# A nanobody against a Fis-like protein: pairing charge with a nonpolar surface

A helical surface that sets hydrophobic side chains beside charged ones poses two chemical problems at once. A binder must cover the nonpolar patch closely, and it must repay any charged group that it strips of water. The target here is a putative Fis-like DNA-binding protein from a Halothiobacillaceae bacterium, and the binder is a 120-residue nanobody. All structures and binding outcomes come from computation rather than measurement.

Target sequence: MPNEPLSKESETDSAALEAAECQQAVAEAVTNAVDMLWEVFEEDQSANLYALVIAQVERPLLARTMEHCNHNQTRAASYLGINRATLRKKLREYNLN

Starting nanobody: QVQLQESGGGLVQAGGSLRLSCAASGSTSNIKKMGWYRQAPGKQRELLASITSLGKTKYADSVKDRFTISRDNAKNTVYLQINSLKPEDTAVYYCNSLEITSSNRILLYWGQGTQVTVSS

Predicted complex (target, then binder):
Amino acid sequence: MPNEPLSKESETDSAALEAAECQQAVAEAVTNAVDMLWEVFEEDQSANLYALVIAQVERPLLARTMEHCNHNQTRAASYLGINRATLRKKLREYNLN
Amino acid sequence: QVQLQESGGGLVQAGGSLRLSCAASGSTSNIKKMGWYRQAPGKQRELLASITSLGKTKYADSVKDRFTISRDNAKNTVYLQINSLKPEDTAVYYCNSLEITSSNRILLYWGQGTQVTVSS
Repeated sequence: MPNEPLSKESETDSAALEAAECQQAVAEAVTNAVDMLWEVFEEDQSANLYALVIAQVERPLLARTMEHCNHNQTRAASYLGINRATLRKKLREYNLN
Repeated sequence: QVQLQESGGGLVQAGGSLRLSCAASGSTSNIKKMGWYRQAPGKQRELLASITSLGKTKYADSVKDRFTISRDNAKNTVYLQINSLKPEDTAVYYCNSLEITSSNRILLYWGQGTQVTVSS
């Protein structure tokens, strides 16, 4: 959640608006995904809605963090706040290794 | 990967009916849902009806008494029967498909649309 104070100058009002738009965009994308998928998962109770929706967010998070870290898993894990073994497992699951 | 082709639009008098078709081709085995939308000039695209691969249907309240969605699984084709047409139904009608891949990607494909024009 981008909740840092942004009130320094008149640009702060524009930055606060941009931060609110970013927060809204992420929330709206997740809401839209759940709504689009609902009747599919209503019929198929063996499906895993949680895993599917989280994957839409987690895949780009991991990919972009790895890029910023020049594909150094130890650095990326540190920035993500997860241990390296967990990151390695997730990278395999998303075919990002 | 999935290509969608709508057909069946045209000019019709108020009170008339049309049957729209949406044929899906390409790699269609992972399609989970297909839907019909419309967009009138200056308005947002709105969902009208959807049908899942197992046959469950959903309708917008505004059209549920007049529109019927159906599917021919053998032809990978979805139909929208639109009855008792009104001038306010004039719009471009779009088909889409929702796919979930084995790698947990959600993919949406859209057709090019078919024009429905209802004269009073």

Numbering runs sequentially along each chain and follows no antibody scheme.

In the starting model, the binder's CDR1 and CDR2 loops face the target's Val40 and an acidic cluster of Glu39, Glu42 and Glu43. CDR3 covers the target's Met36, Leu37 and Leu52 and forms backbone hydrogen bonds with its Gln56 and Arg59. Each round is compared with the reference, the best design so far, which at first is the starting nanobody.

## Round 1: T52N

With T52N in this binder, predicted binding goes down. Thr52 in CDR2 lies against the target's Glu39 and Glu43 and hydrogen-bonds to the latter. Asparagine bonds instead to the backbone of target Val40, and the binder's Ser50 and Leu54 lose their glutamate contacts. A new salt bridge from binder Lys58 to target Glu42 apparently does not compensate, and threonine stays.

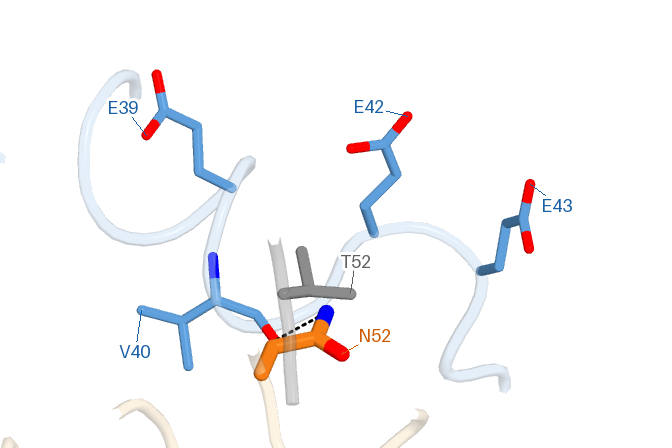
T52N near the target's Glu39, Val40, Glu42 and Glu43, with the old side chain gray, the new one orange and target residues blue. Only one of the repeated predictions is pictured each time, with dashes for its possible hydrogen bonds; a bond that most other predictions lack is treated as absent in the text.

## Round 2: K32W

K32W is predicted to be highly detrimental to binding. Lys32 in CDR1 rests on the target's Val40, whereas the tryptophan variant cannot be placed reliably. A rigid indole may not fit where a flexible chain does, so lysine remains.

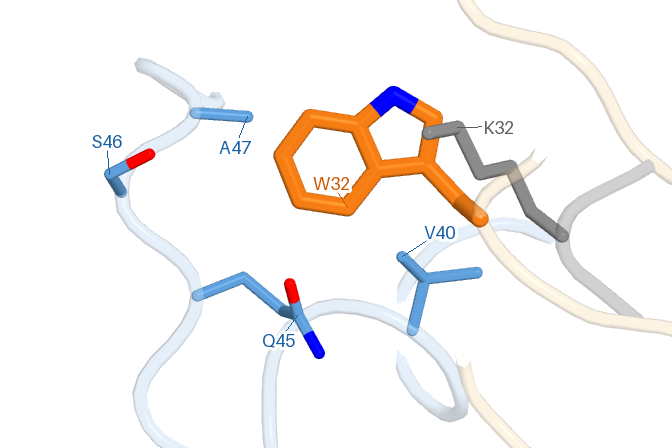
K32W with the target's Val40, Gln45, Ser46 and Ala47.

## Round 3: S50T+T52N+L108H

The S50T+T52N+L108H variant is predicted to bind less favorably than the reference. The replacements alter two CDR2 residues that hydrogen-bond to the target's glutamates, along with CDR3 Leu108, which touches target Met36. No dependable pose emerges. T52N is unfavorable alone, so the other two cannot be judged, and none is kept.

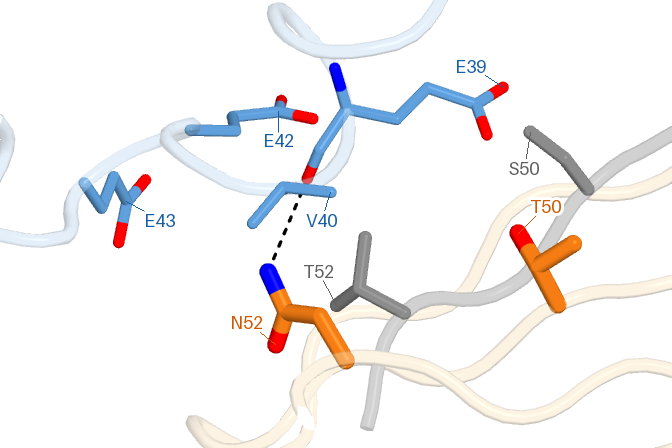
T52N and S50T with the target's Glu39, Val40, Glu42 and Glu43.

## Round 4: R105K

For R105K, the model indicates essentially unaltered binding. Either side chain at this CDR3 position lies against the target's Arg59, putting like charges close together. The exchange preserves both the packing and any repulsion, and arginine stays.

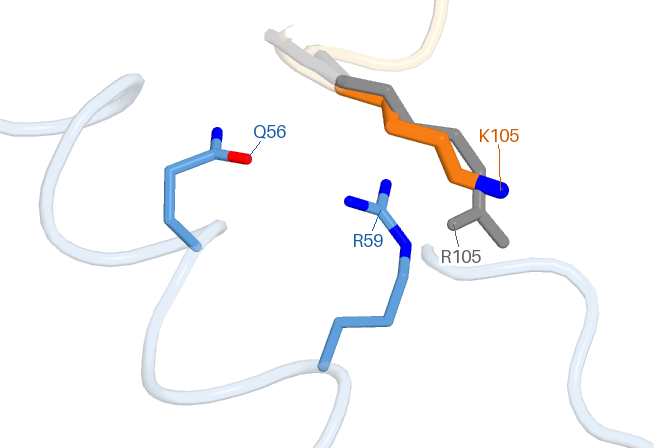
R105K with the target's Gln56 and Arg59.

## Round 5: L54G+L98A+I106G

Making L54G+L98A+I106G sends predicted binding sharply down. Leu54 in CDR2 touches the target's Glu43, while Leu98 and Ile106 in CDR3 together cover its Met36, Leu37, Leu52 and Gln56. The trimmed variant has no reliable pose and is discarded. Lost nonpolar surface and a looser backbone are plausible causes, though the individual shares are unknown.

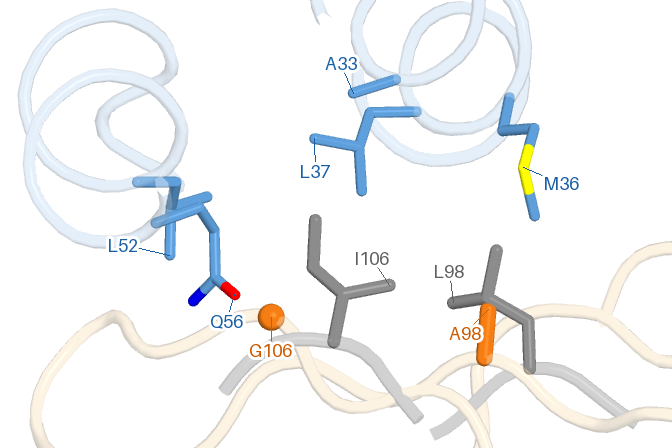
I106G and L98A with the target's Ala33, Met36, Leu37, Leu52 and Gln56.

## Round 6: T52I+L54I+S103G

T52I+L54I+S103G is expected to be neutral for binding. The binder's Ile52 gives up the hydrogen bond to target Glu43 but keeps the packing and adds target Val40, while binder Lys56 gains a salt bridge to Glu43. Ile54 still touches that glutamate, and Gly103 in CDR3 retains the backbone bond to target Arg59. Isoleucine shares threonine's β-branching, so shape may matter more than the hydroxyl at position 52. The reference stands.

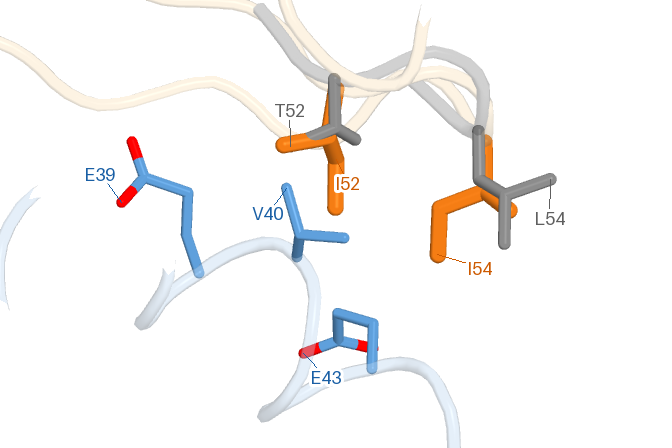
T52I and L54I with the target's Glu39, Val40 and Glu43.

## Round 7: L54P+L98I+S103G

The L54P+L98I+S103G variant is computed to bind about as favorably as the reference. The binder's Pro54 still meets target Glu43, and Gly103 again bonds to target Arg59. Ile98 keeps the target's Met36 but loses its Leu37. The interface seems to tolerate this combination, which is not adopted.

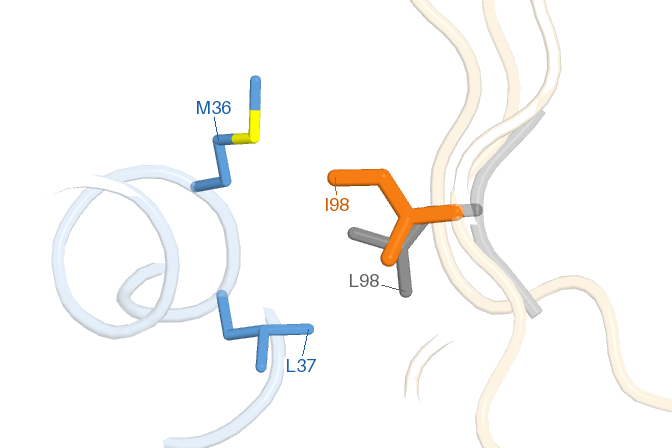
L98I with the target's Met36 and Leu37.

## Round 8: S50G

Modelling S50G gives little change in binding. The binder's Ser50 hydrogen-bonds to target Glu39, and glycine makes no lasting contact. That bond probably adds little, perhaps because water can replace it. Serine is retained.

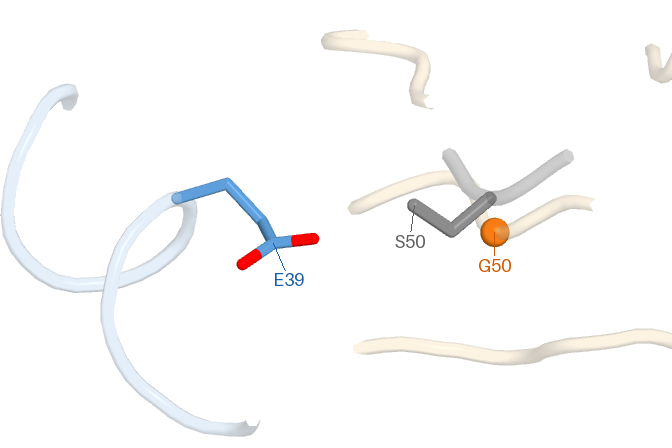
S50G with the target's Glu39.

## Round 9: K33V+R105Y+L108Y

If the binder carries K33V+R105Y+L108Y, predicted binding falls. Lys33 in CDR1 forms a salt bridge with target Glu39 and a hydrogen bond to the backbone of target Met36. Valine offers only packing, on Met36 and Val40. The binder's Tyr105 removes the like-charge pairing with target Arg59, and Tyr108 reaches the target's Ala29, Asn32 and Ala33 as the pose shifts. Losing the lysine's bonds may be costly, but its effect is not isolated. The set is dropped.

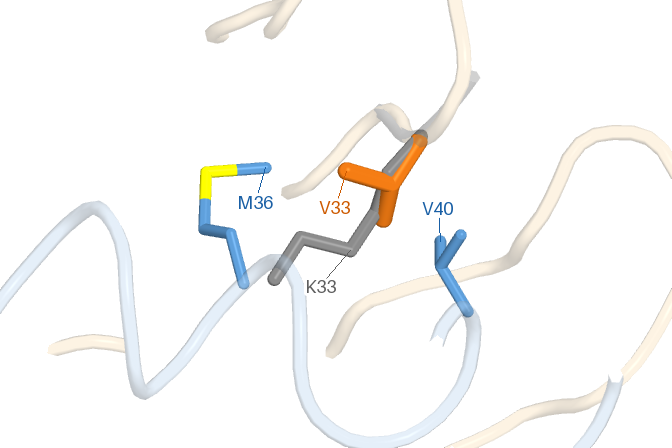
K33V with the target's Met36 and Val40, the old binder laid onto the new pose.

## Round 10: T52K

T52K is expected to be detrimental to binding. Lysine might seem suited to the target's Glu39 and Glu43, which the binder's Thr52 contacts, yet the variant finds no convincing pose. Together with the asparagine and isoleucine variants, this suggests a preference for a compact, β-branched residue. Threonine stays.

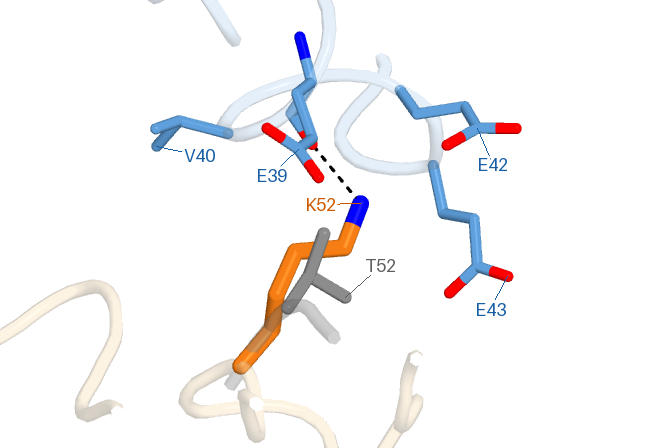
T52K with the target's Glu39, Val40, Glu42 and Glu43.

## Round 11: S103H

In the simulated complex, S103H is predicted to bind about as well as the reference. Histidine, like serine, bonds to the target's Arg59 through the backbone, so the larger side chain appears to contribute little. It is not carried forward.

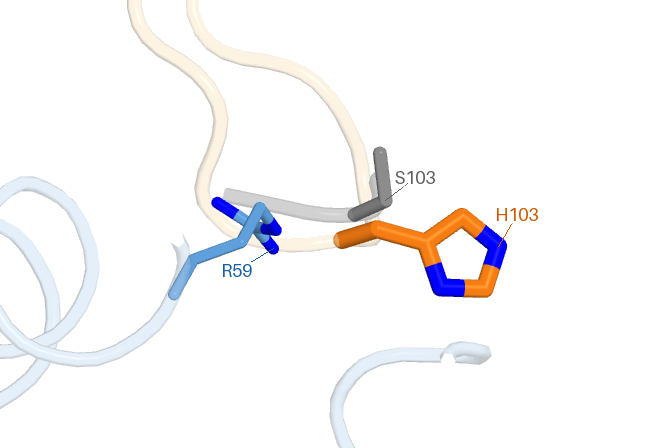
S103H with the target's Arg59.

## Round 12: S103D

The model's verdict on S103D is improved binding. The backbone bond to target Arg59 persists and no salt bridge appears, so the contacts alone do not explain the gain. A negative charge near that arginine and the binder's own Arg105 may help, offering something that serine, glycine and histidine lack. This variant becomes the reference.

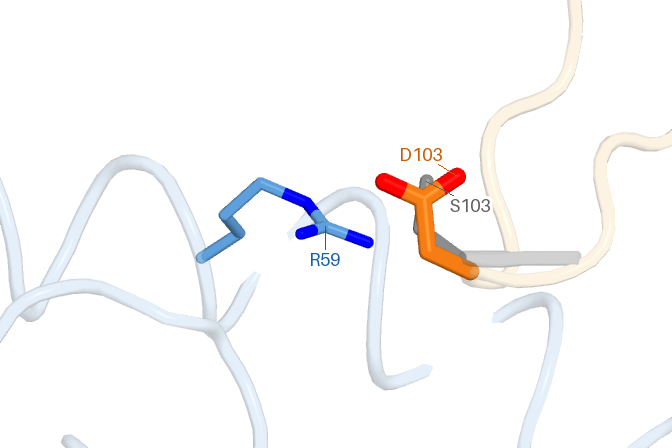
S103D with the target's Arg59.

## Round 13: L98F

Introducing L98F lowers predicted binding. Phenylalanine covers the target's Met36 and Leu37 as leucine does, but the binder's Leu108 loses its contact with Met36. The ring may crowd a space better suited to an aliphatic chain, and the replacement is rejected.

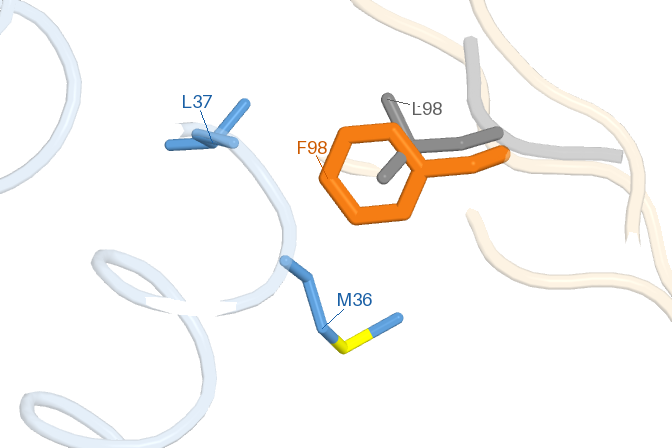
L98F with the target's Met36 and Leu37.

## Round 14: N104R

N104R is expected to be beneficial for binding. Asn104 in CDR3 touches the target's Leu52 and makes a backbone bond to its Gln56. Arginine keeps that bond, adds another to target Arg59, and lies across the target's Ala51 and Ala55. Its long chain plausibly covers the low surface left by these alanines. The variant is the new reference.

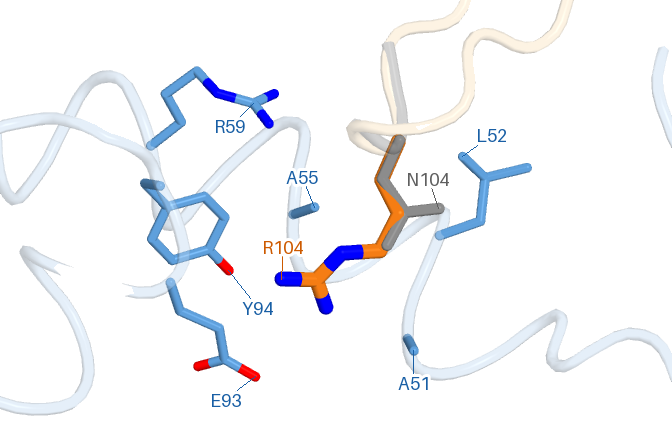
N104R with the target's Ala51, Leu52, Ala55, Arg59, Glu93 and Tyr94.

## Round 15: M34R+S53R+L98I

The M34R+S53R+L98I variant is predicted to bind more favorably than the reference. Position 34 in CDR1 has no persistent target contact before or after, and Arg53 in CDR2 only grazes target Glu43. The binder's Ile98 preserves the packing on target Met36 and Leu37. Elsewhere in the binder, Lys33 gains contact with target Val40, and Leu54 gains a backbone bond to target Glu43 as Lys56 leaves it. Added positive charge may suit the acidic surface, but no single replacement can be credited. All three enter the reference.

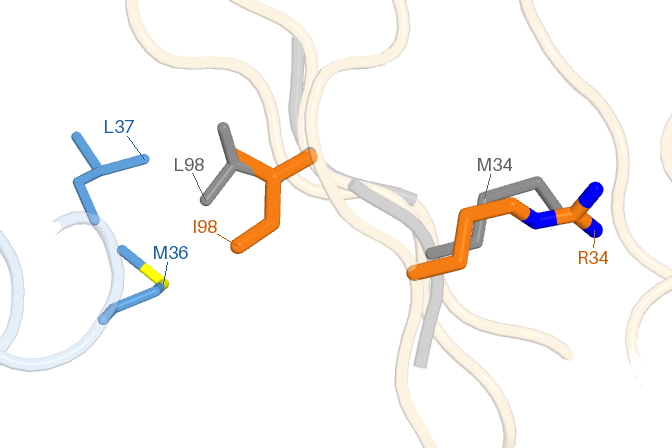
L98I and M34R with the target's Met36 and Leu37.

## Round 16: L54K+R104G+L108H

Modelling L54K+R104G+L108H gives severely impaired binding. In the current reference, the binder's Arg104 lies on the target's Ala51, Leu52 and Ala55 and forms a salt bridge with its Glu93. Glycine keeps only the backbone bond to target Gln56, and binder Ile100 loses contact with target Phe41. Lys54 adds a hydrogen bond to the backbone of target Glu43, while His108 still touches target Met36. Removing the arginine is the likeliest cause, though this is not tested alone. The reference holds.

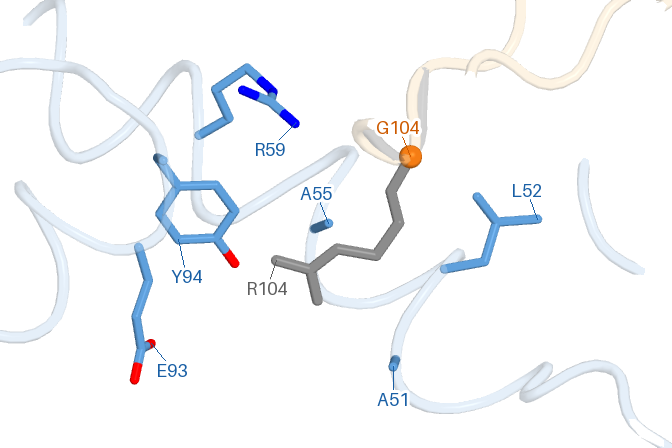
R104G with the target's Ala51, Leu52, Ala55, Arg59, Glu93 and Tyr94.

## Round 17: I100R

With I100R, predicted binding drops steeply. Ile100 in CDR3 sits among the target's Leu37, Phe41 and Leu52, and the arginine variant yields no trustworthy pose. Burying a charge among these nonpolar residues is probably too costly, so isoleucine stays.

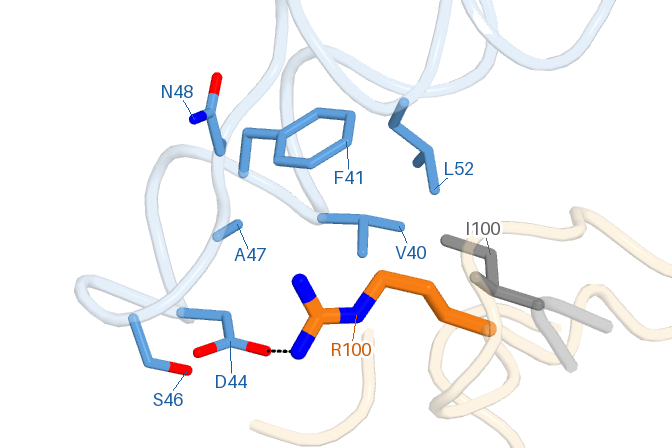
I100R with the target's Val40, Phe41, Asp44, Ser46, Ala47, Asn48 and Leu52.

## The resulting design

The best design is the reference from round 15, carrying M34R+S53R+L98I+S103D+N104R. It is predicted to bind far better than the starting nanobody, with moderate confidence in the modelled interface.

Final nanobody: QVQLQESGGGLVQAGGSLRLSCAASGSTSNIKKRGWYRQAPGKQRELLASITRLGKTKYADSVKDRFTISRDNAKNTVYLQINSLKPEDTAVYYCNSIEITSDRRILLYWGQGTQVTVSS

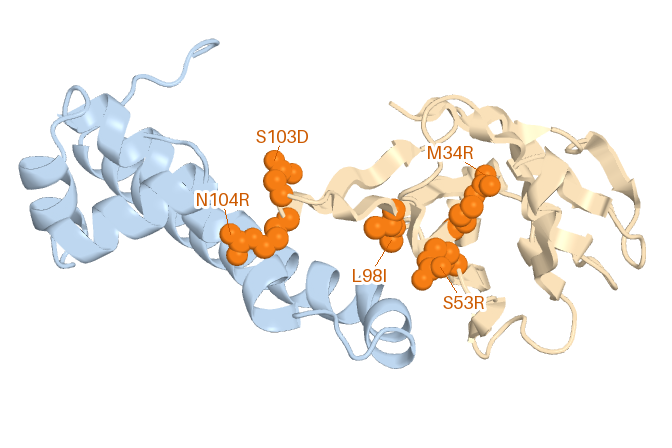
The whole final complex, with the target pale blue, the binder pale orange and side chains that differ from the start as orange spheres.

## What this target asks of a binder

The predictions favor aliphatic CDR3 side chains over the target's Met36, Leu37, Phe41 and Leu52: leucine or isoleucine at binder position 98 and isoleucine at 100, supported by Ile106 and Leu108. Beside this core they favor aspartate at 103, near target Arg59, and arginine at 104, spanning the target's alanines toward its Glu93.

On the acidic side, the favored binder keeps Lys32 against target Val40, Lys33 paired with target Glu39, and a compact, β-branched residue at 52. Its Lys56 and Lys58 supply further salt bridges, while positions 50 and 54 appear more permissive.

The models argue against aromatic bulk at binder positions 32 and 98, asparagine or lysine at 52, arginine at 100, and combinations that strip side chains from the CDR3 contacts. Positive charge appears useful where it can reach a glutamate with room to spare, and harmful where it displaces close packing.